# Substitutions at the interface between a nanobody and a Crp family regulator

A protein surface made of strands and loops poses a mixed chemical problem. On this one, acidic and basic side chains lie among hydrophobic ones and exposed backbone groups. A binder has to cover the greasy parts while finding partners for the polar groups it takes away from water.

The target is a Crp family transcriptional regulator from Campylobacterales, possibly a single domain of it: MKNFKFYSLISKENQKILDENSEFVKIPVKTELYRQGDECPNLLFLTKGRVRVVRMHQSGQSILLYYFSQGEQCNVNFTSTFNSIPAIGTAIAETDLEGYMISSSIIAKMFVDDKAFQNYVFDQYAKRIEHMASLIEDIRFLGLDTRLLHFLQSQKSKEINLSHEELADIIGTSREVISRILKSFEKNNIVRLSRKKIELL

The starting binder is a 117-residue nanobody: EVQLVESGGGLVQPGGSLRLSCVGSGRNFRSLPVGWYRQAPGQEPEFLARILFARSTNYADSVKGRFTISRDLAKSTVYLQMDYLKPEDTAVYYCNADSRARDEEAWGQGTQVTVSS

Predicted complex (target, then binder):
């Protein structure tokens, strides 16, 4: 737990509670951490990897809500922790993960007792609200091809190892639409397509 | 391939309790969603409860508050604690491991639970 910026700011008593009540875990890629609608009794604080959170509409189509990444912010499912609200999306390991798992009841109590932890939690909610506001703006003002291009450019590597189905879930469209846009990008020398791989040029 | 074995079924009086176990084998068992279903003769299988890796859960309304699903990752086992049992809980109980992300599914052979005086 020491790897998190908030850890040095909370009380020494709460540092001890975190250390004594957290379990280090390794989680393989494609693991479903929780599904939309679940009650979630544990939080995961990531030290390595990335989690994708998607929301499914009744039509069967999905859209990316946000990521949890290693480092400063790794908070799976704060909403369920504090208000017993079912999970708003499905969390899937996008990479192999490492982190610390701890009971939501302990985290909820710490939230009541520790102002530095309260500030950390509010900062996490503010970031999620900002991401969702950006998503709403992008959906309203950008075409699907522009949104896909921006997503590919936002990756830390020019080599993207996501399937067309995964990209459809992220962008909020069909696999067929993703495939057509990527073929258009390839024709225009924006990407190179190979088996299970997309390379930005 | 994941293989599942249920145990813990039996005869119990109304108001009693049972704890079912589902022991999984295979490399991916601990990362798979695991659920419990039951089937009475001549009826469709009924979903009861599901637990995921982070111990997130979902319960059918018919058993919420009486049944508790839990998971021991070290023992590769999922449990269904059933309290305040009623005659209408009589059925064969199955565990299921199912992951859409991995396109994997497995069922156990079932364990009989009978609730009668």
């Amino acid at each position: 737990m020491k790897n998190f910026k908030f850890y040095s700011l909370i009380s020494k008593e709460n540092q001890k509670i975190l250390d004594e009540n957290s379990e280090f875990v390794k989680i393989p890629v494609k693991t479903e951490l929780y599904r939309q609608g679940d009650e979630c009794p544990n939080l995961l604080f990531l030290t390595k990897g990335r989690v994708r959170v998607v929301r499914m509409h009744q039509s069967g189509q999905s859209i990316l809500l946000y990521y949890f990444s290693q480092g400063e912010q790794c908070n799976v499912n704060f909403t369920s922790t504090f208000n017993s609200i079912p999970a708003i999306g499905t969390a899937i390991a996008e990479t192999d993960l490492e982190g610390y798992m701890i009971s939501s009841s302990i985290i909820a109590k710490m939230f009541v007792d520790d102002k530095a932890f309260q500030n950390y939690v509010f900062d996490q909610y503010a970031k999620r609200i900002e991401h969702m506001a950006s998503l709403i703006e992008d959906i309203r003002f950008l075409g699907l091809d522009t949104r896909l291009l921006h997503f590919l450019q936002s990756q830390k590597s020019k080599e993207i190892n996501l399937s067309h189905e995964e990209l459809a879930d992220i962008i909020g469209t069909s696999r067929e639409v993703i495939s057509r846009i990527l073929k258009s990008f390839e024709k225009n020398n924006i990407v190179r397509l190979s088996r299970k791989k997309i390379e930005l040029l | 391939e994941v293989q599942l074995v249920e145990s813990g079924g039996g005869l119990v009086q109304p108001g009693g309790s049972l704890r079912l176990s589902c022991v999984g084998s295979g490399r991916n068992f601990r990362s798979l969603p695991v659920g419990w279903y039951r089937q009475a003769p001549g009826q469709e299988p009924e979903f009861l409860a599901r637990i995921l890796f982070a111990r997130s859960t979902n319960y059918a309304d018919s058993v919420k508050g009486r049944f508790t699903i839990s998971r021991d990752l070290a023992k590769s086992t999922v449990y269904l604690q059933m309290d305040y049992l009623k005659p209408e809980d009589t059925a064969v109980y199955y565990c299921n491991a199912d992951s859409r992300a991995r396109d994997e599914e497995a069922w156990g052979q079932g364990t009989q639970v009978t609730v009668s005086s």

Residues are numbered sequentially along each chain, not by an antibody scheme. All structures and binding outcomes here are computed, not measured. Each design is built on, and compared with, the incumbent: the top-ranked sequence so far, initially the starting nanobody.

## A54S

The binder's A54, in CDR2, hydrogen-bonds through its backbone to target N42. With serine here, the rank is essentially unchanged, and the incumbent stays. S54 keeps that bond and adds one to the backbone of target L33, perhaps only repaying the cost of taking its hydroxyl out of water.

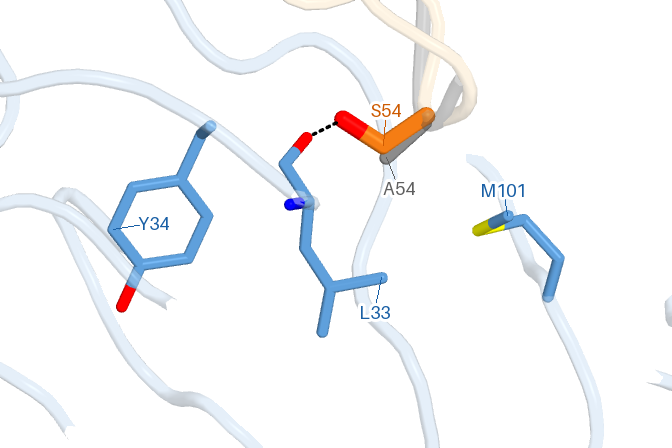
A54S near target L33, Y34 and M101, with the old side chain in gray, the new one in orange and target residues in blue. Throughout, dashed lines are the polar contacts of just the one model drawn; the text follows the consensus of the predictions, so the two can differ.

## R55G

Next along CDR2, R55 only grazes target P41 and N42. Replacing it with glycine is predicted to leave binding about the same, so the substitution is not kept. G55 brushes those residues and target E39, while binder F53 and A54 gain contacts with target L33. The arginine side chain seems to contribute little.

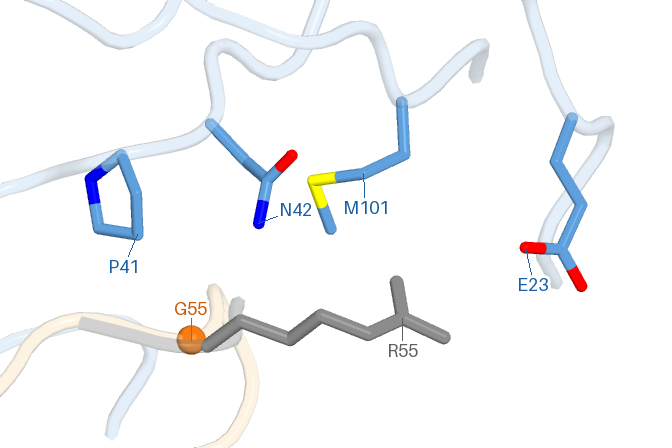
R55G beside target E23, P41, N42 and M101.

## R50Q and T57K

In CDR2, R50 forms a salt bridge with target D38 and lies against target R35, despite their like charges. T57 makes a backbone-to-backbone hydrogen bond with target E39. The double substitution ranks lower and is dropped.

K57 preserves the backbone bond, while Q50 hydrogen-bonds to R35 but has no salt bridge. That loss is a plausible cause, though this design cannot separate the two changes.

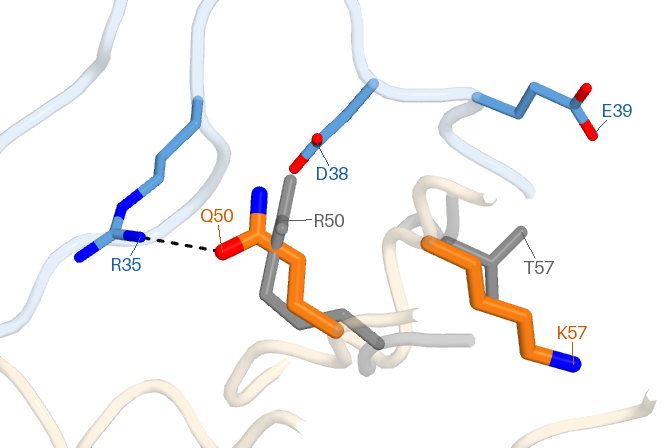
R50Q and T57K with target R35, D38 and E39.

## R30E

The binder's R30, in CDR1, makes glancing contact with target K26. Reversing its charge produces a design that scores about level with the incumbent, which remains. Glutamate might be expected to attract the lysine, but E30 finds no lasting partner, suggesting that this position is peripheral.

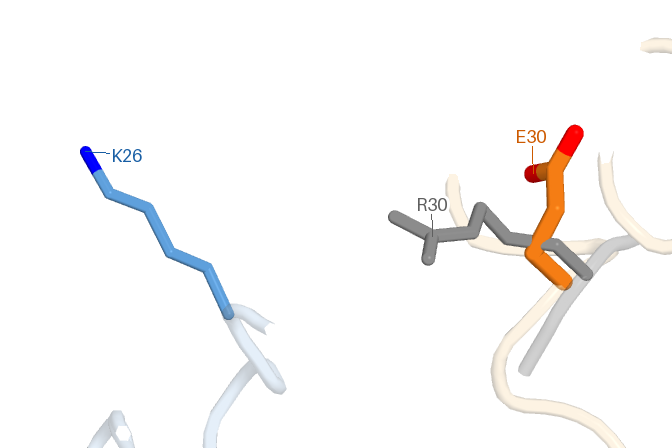
R30E and target K26.

## S99T and R102N

In CDR3, S99 hydrogen-bonds to target E32, and R102 to the backbone of target V29. This design underperforms in silico and is set aside.

Neither new residue holds a steady contact, and binder P33 and D98 lose their contacts with target R35. A general loosening of this side of the interface may be responsible, but neither substitution can be singled out.

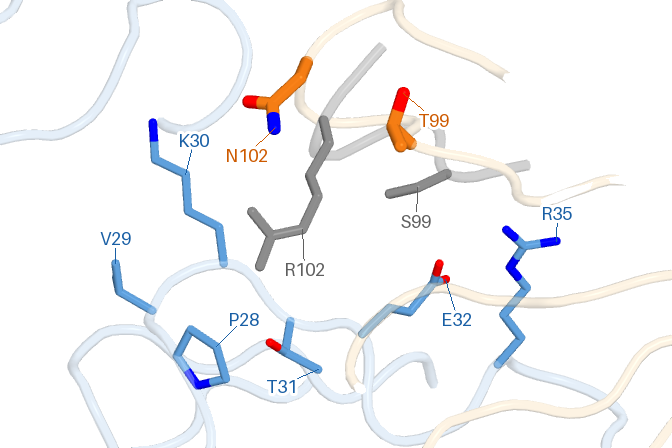
S99T and R102N alongside target P28 through E32 and R35.

## R50Q

Here the binder's R50, salt-bridged to target D38 and resting against target R35, is changed alone. The substitution is predicted to impair binding and is not adopted.

Q50 again hydrogen-bonds to R35. Neutral glutamine removes the like-charge pairing, but the salt bridge is apparently worth more than that relief. The earlier decline therefore need not have involved T57K.

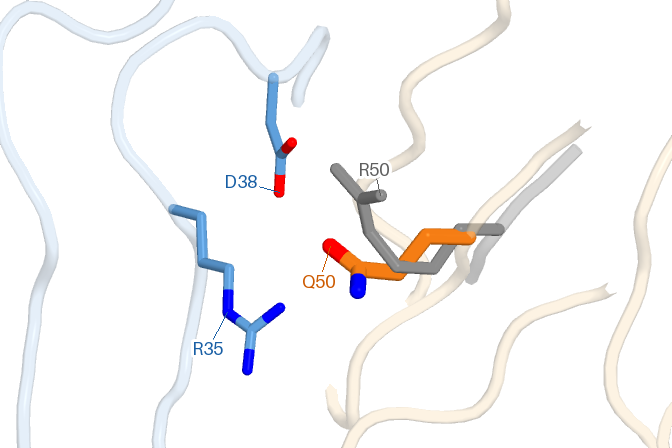
R50Q with target R35 and D38.

## S56L

The binder's S56, in CDR2, nestles among target Y34, D38 and C40 and hydrogen-bonds to D38. The leucine design is far inferior by the score and is discarded.

The model cannot place this variant reliably, so there are no new contacts to read. Leucine is bulkier and lacks a hydroxyl, and it probably both crowds the niche and deprives D38 of a partner.

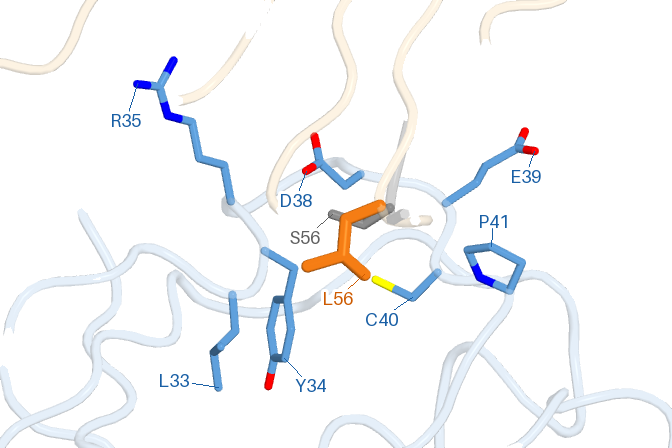
S56L laid onto the earlier design's pose, with target L33, Y34, R35 and D38 through P41.

## R55V and D98N

The binder's R55 skims target P41 and N42, while D98, in CDR3, has a backbone hydrogen bond to target R35. Changing both makes no appreciable difference to the rank, and the incumbent holds.

V55 lies against target L33 and Y34, but N98 has no stable contact and binder S99 loses its bond to target E32. Gains and losses may cancel, or each may be minor.

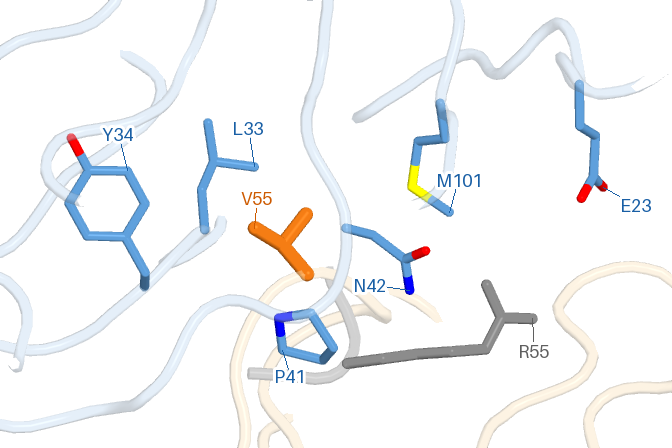
R55V with target E23, L33, Y34, P41, N42 and M101.

## S31A

The binder's S31, in CDR1, sits against target T31. Alanine performs comparably in silico and is not carried forward. A31 touches target P28 instead, and one small contact seems as good as the other.

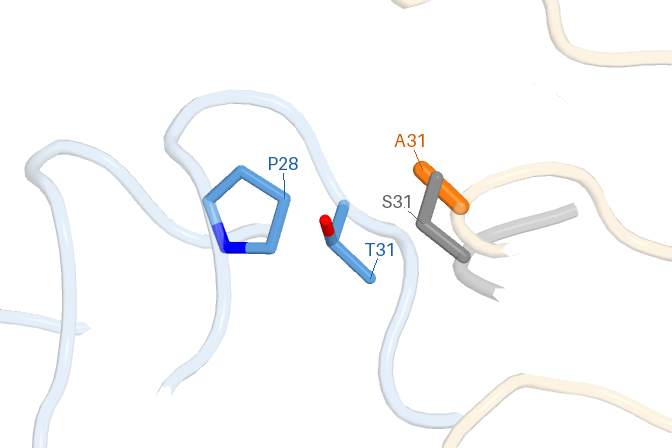
S31A next to target P28 and T31.

## F53L and N58S

In CDR2, the ring of F53 rests on target I27 and T31, while N58 scarcely reaches target G37 and D38. Together these substitutions rank far lower, and the incumbent is retained.

No dependable binding geometry emerges. Losing the broad aromatic face of F53 is the likelier explanation, given how little N58 touches, but the pairing leaves that unproven.

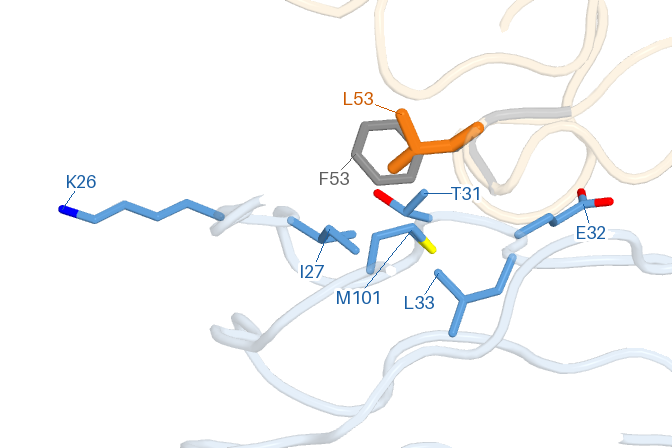
F53L near target K26, I27, T31, E32, L33 and M101.

## S56E

Glutamate now replaces the binder's S56, which fits against target Y34 and C40 and hydrogen-bonds to target D38. Binding is predicted to be greatly impaired, and the design is dropped.

Again the model settles on no trustworthy complex. Glutamate would bring negative charge close to D38, and like leucine it is larger than serine. The two results suggest a tight space that suits a small hydrogen-bond donor.

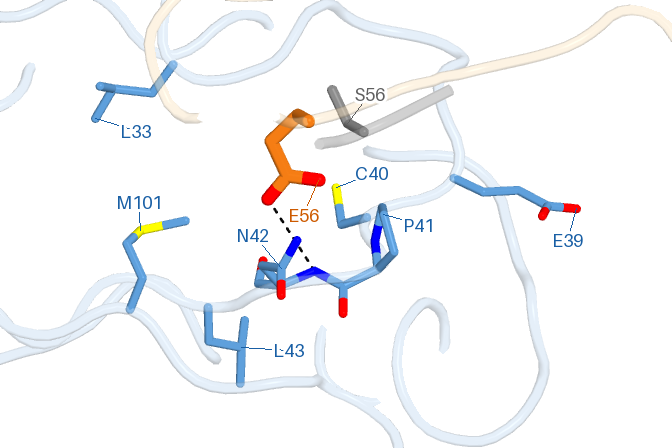
S56E with target L33, E39 through L43 and M101.

## T57Y

The binder's T57 engages target E39 through a backbone-to-backbone hydrogen bond. The tyrosine design outperforms the incumbent in silico and takes its place.

Y57 keeps that bond, adds a hydrogen bond to E39 and lies against both E39 and target P41. Aromatic rings often pair well with proline, and this one probably helps by covering surface that threonine leaves unused.

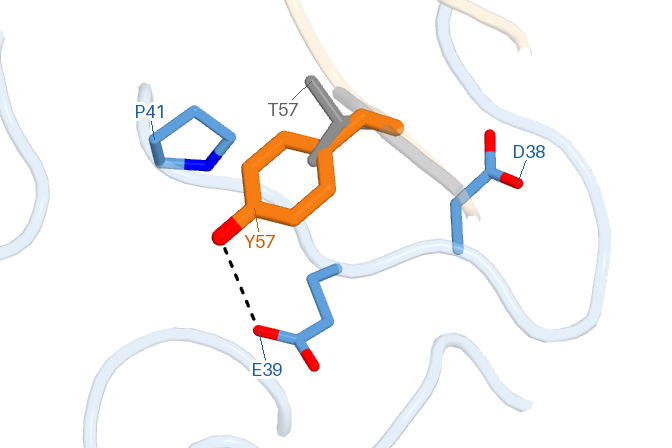
T57Y with target D38, E39 and P41.

## A54L

In the T57Y incumbent, A54 has its backbone bond to target N42 and also touches target M101. Leucine here is predicted to improve binding, and it is carried forward with Y57.

L54 retains the bond and reaches target L33, L44 and M101, although binder R100 loses a backbone bond to target E32. Burying this hydrophobic cluster is the likely gain, and would explain why leucine helps where small, polar serine makes no difference.

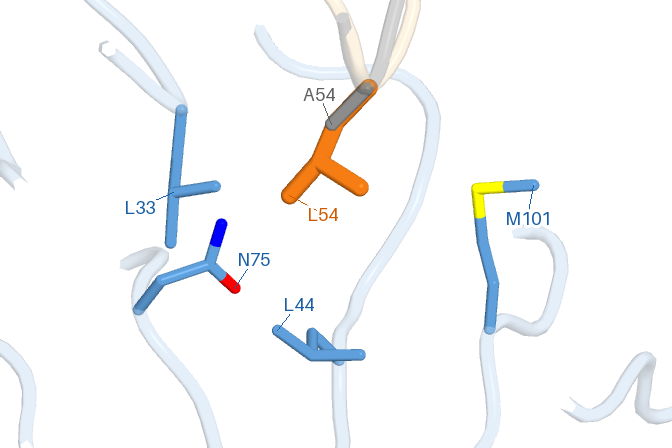
A54L among target L33, L44, N75 and M101.

## Y57H and R102W

The binder's Y57 covers target E39 and P41 and hydrogen-bonds to E39, while R102 now hydrogen-bonds to target T31 and the backbone of V29. The double substitution is superior by the score, and both changes join L54 in the new incumbent.

H57 still covers E39 and P41 and keeps the backbone pairing, adding a hydrogen bond to the E39 backbone and another from its own backbone to target D38. Binder S56 gains a bond to the backbone of target R35, and framework L73 meets target M101. W102 merely brushes target V29, K30 and T31.

A closer fit of CDR2 could explain the gain, but neither substitution is tested alone. The hydrogen bonds of R102 are evidently dispensable in this setting.

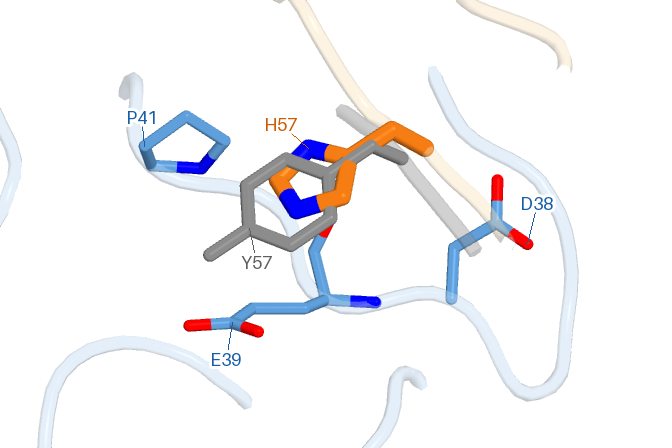
Y57H with target D38, E39 and P41.

## R55G

In the updated incumbent, R55 leans on target P41. Glycine again ties in the ranking and is not kept. G55 makes only faint contacts, binder H57 loses touch with P41, and L54 regains a backbone bond to target N42 that the incumbent lacks. Position 55 still appears tolerant.

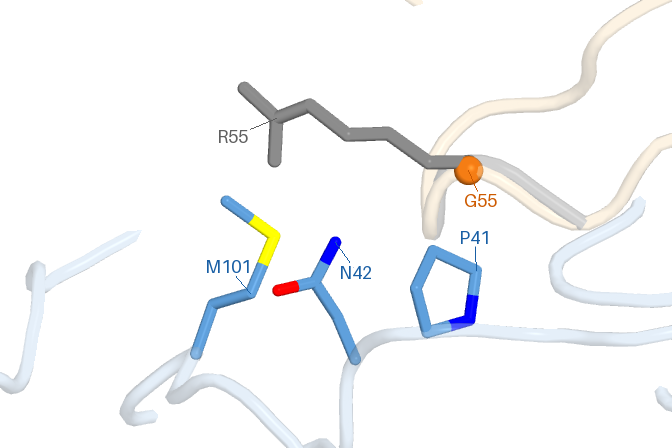
R55G near target P41, N42 and M101.

## S31A

The binder's S31 now touches target P28 and T31 and hydrogen-bonds to T31. Predicted binding hardly moves with alanine, so serine stays. A31 keeps the packing without the hydrogen bond, which suggests that this bond is worth little more than one to water.

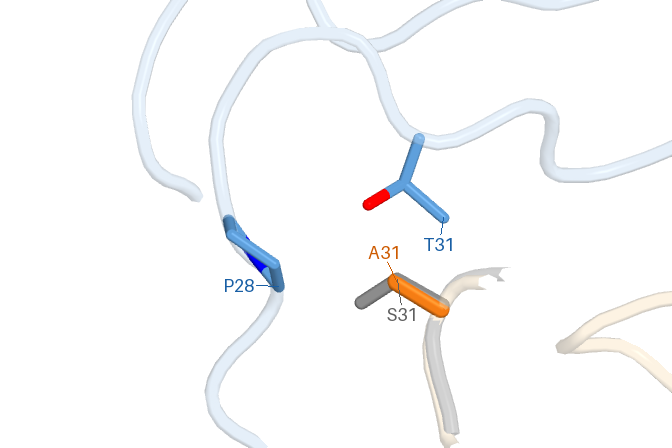
S31A beside target P28 and T31.

## F53Y and N58W

The binder's F53 now spans target V25, I27 and T31, while N58 remains at the fringe of target G37 and D38. This pair ranks below the incumbent and is not adopted.

Y53 keeps I27 and T31 but loses V25, and W58 makes little contact for its size. Binder H57 also loses its bond to D38, and L73 parts from target M101. A hydroxyl may sit poorly on this largely nonpolar patch, though W58 could share the responsibility.

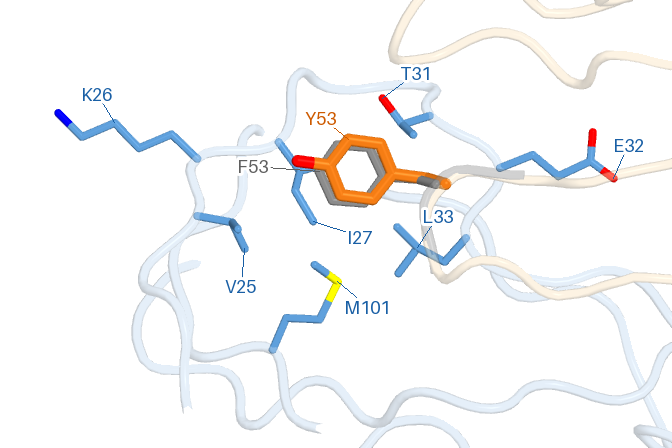
F53Y with target V25, K26, I27, T31, E32, L33 and M101.

## F53W

Tryptophan alone replaces the binder's F53 over target V25, I27 and T31. The design is inferior by the score, and phenylalanine stays.

W53 keeps those contacts and adds target L33, while binder N58 gains a hydrogen bond to target D38. However, H57 loses its bonds to D38 and from its side chain to the E39 backbone, and L73 leaves target M101. The larger ring may shift CDR2 enough to cost more than its extra contact earns.

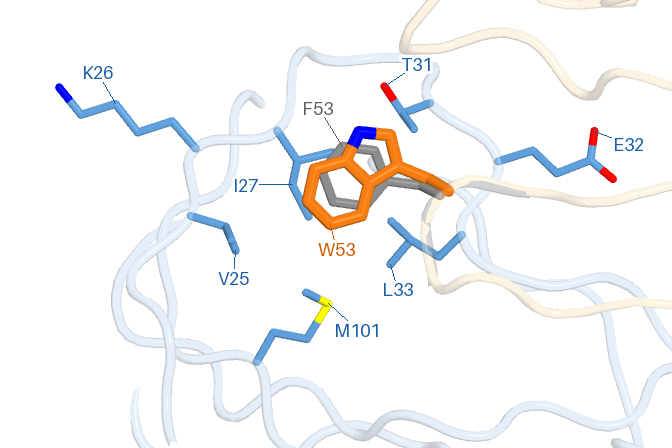
F53W with target V25, K26, I27, T31, E32, L33 and M101.

## What this target wants from a binder

The best design overall carries A54L, T57H (reached by way of tyrosine) and R102W. It ranks far higher than the starting nanobody, and its interface is predicted with confidence.

Its sequence is: EVQLVESGGGLVQPGGSLRLSCVGSGRNFRSLPVGWYRQAPGQEPEFLARILFLRSHNYADSVKGRFTISRDLAKSTVYLQMDYLKPEDTAVYYCNADSRAWDEEAWGQGTQVTVSS

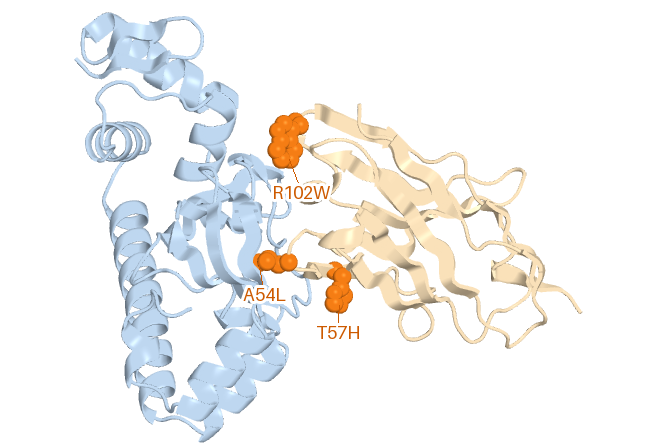
The whole final complex, with the target in pale blue, the binder in pale orange and side chains that differ from the start as orange spheres.

The predictions favor an interface carried by CDR2. On its hydrophobic side, they prefer phenylalanine at binder position 53, over target V25, I27 and T31, and leucine at 54, against target L33, L44 and M101. Binder L52 lies along target E32 through R35, though no substitution tests it.

On the polar side, they favor arginine at binder position 50 for its salt bridge to target D38, and a small serine at 56 to hydrogen-bond with the same aspartate. Position 57 does well with a ring that can hydrogen-bond, covering target E39 and P41 while the backbones stay paired. Binder positions 30, 31 and 55 tolerate the replacements tried, and the separate value of W102 is unknown.

The changes to avoid, by these predictions, are a bulky or acidic residue at 56, loss of the positive charge at 50, and replacement of F53, although only tryptophan is tested alone there. An added contact is most promising when it uses open target surface and leaves the existing CDR2 fit largely intact.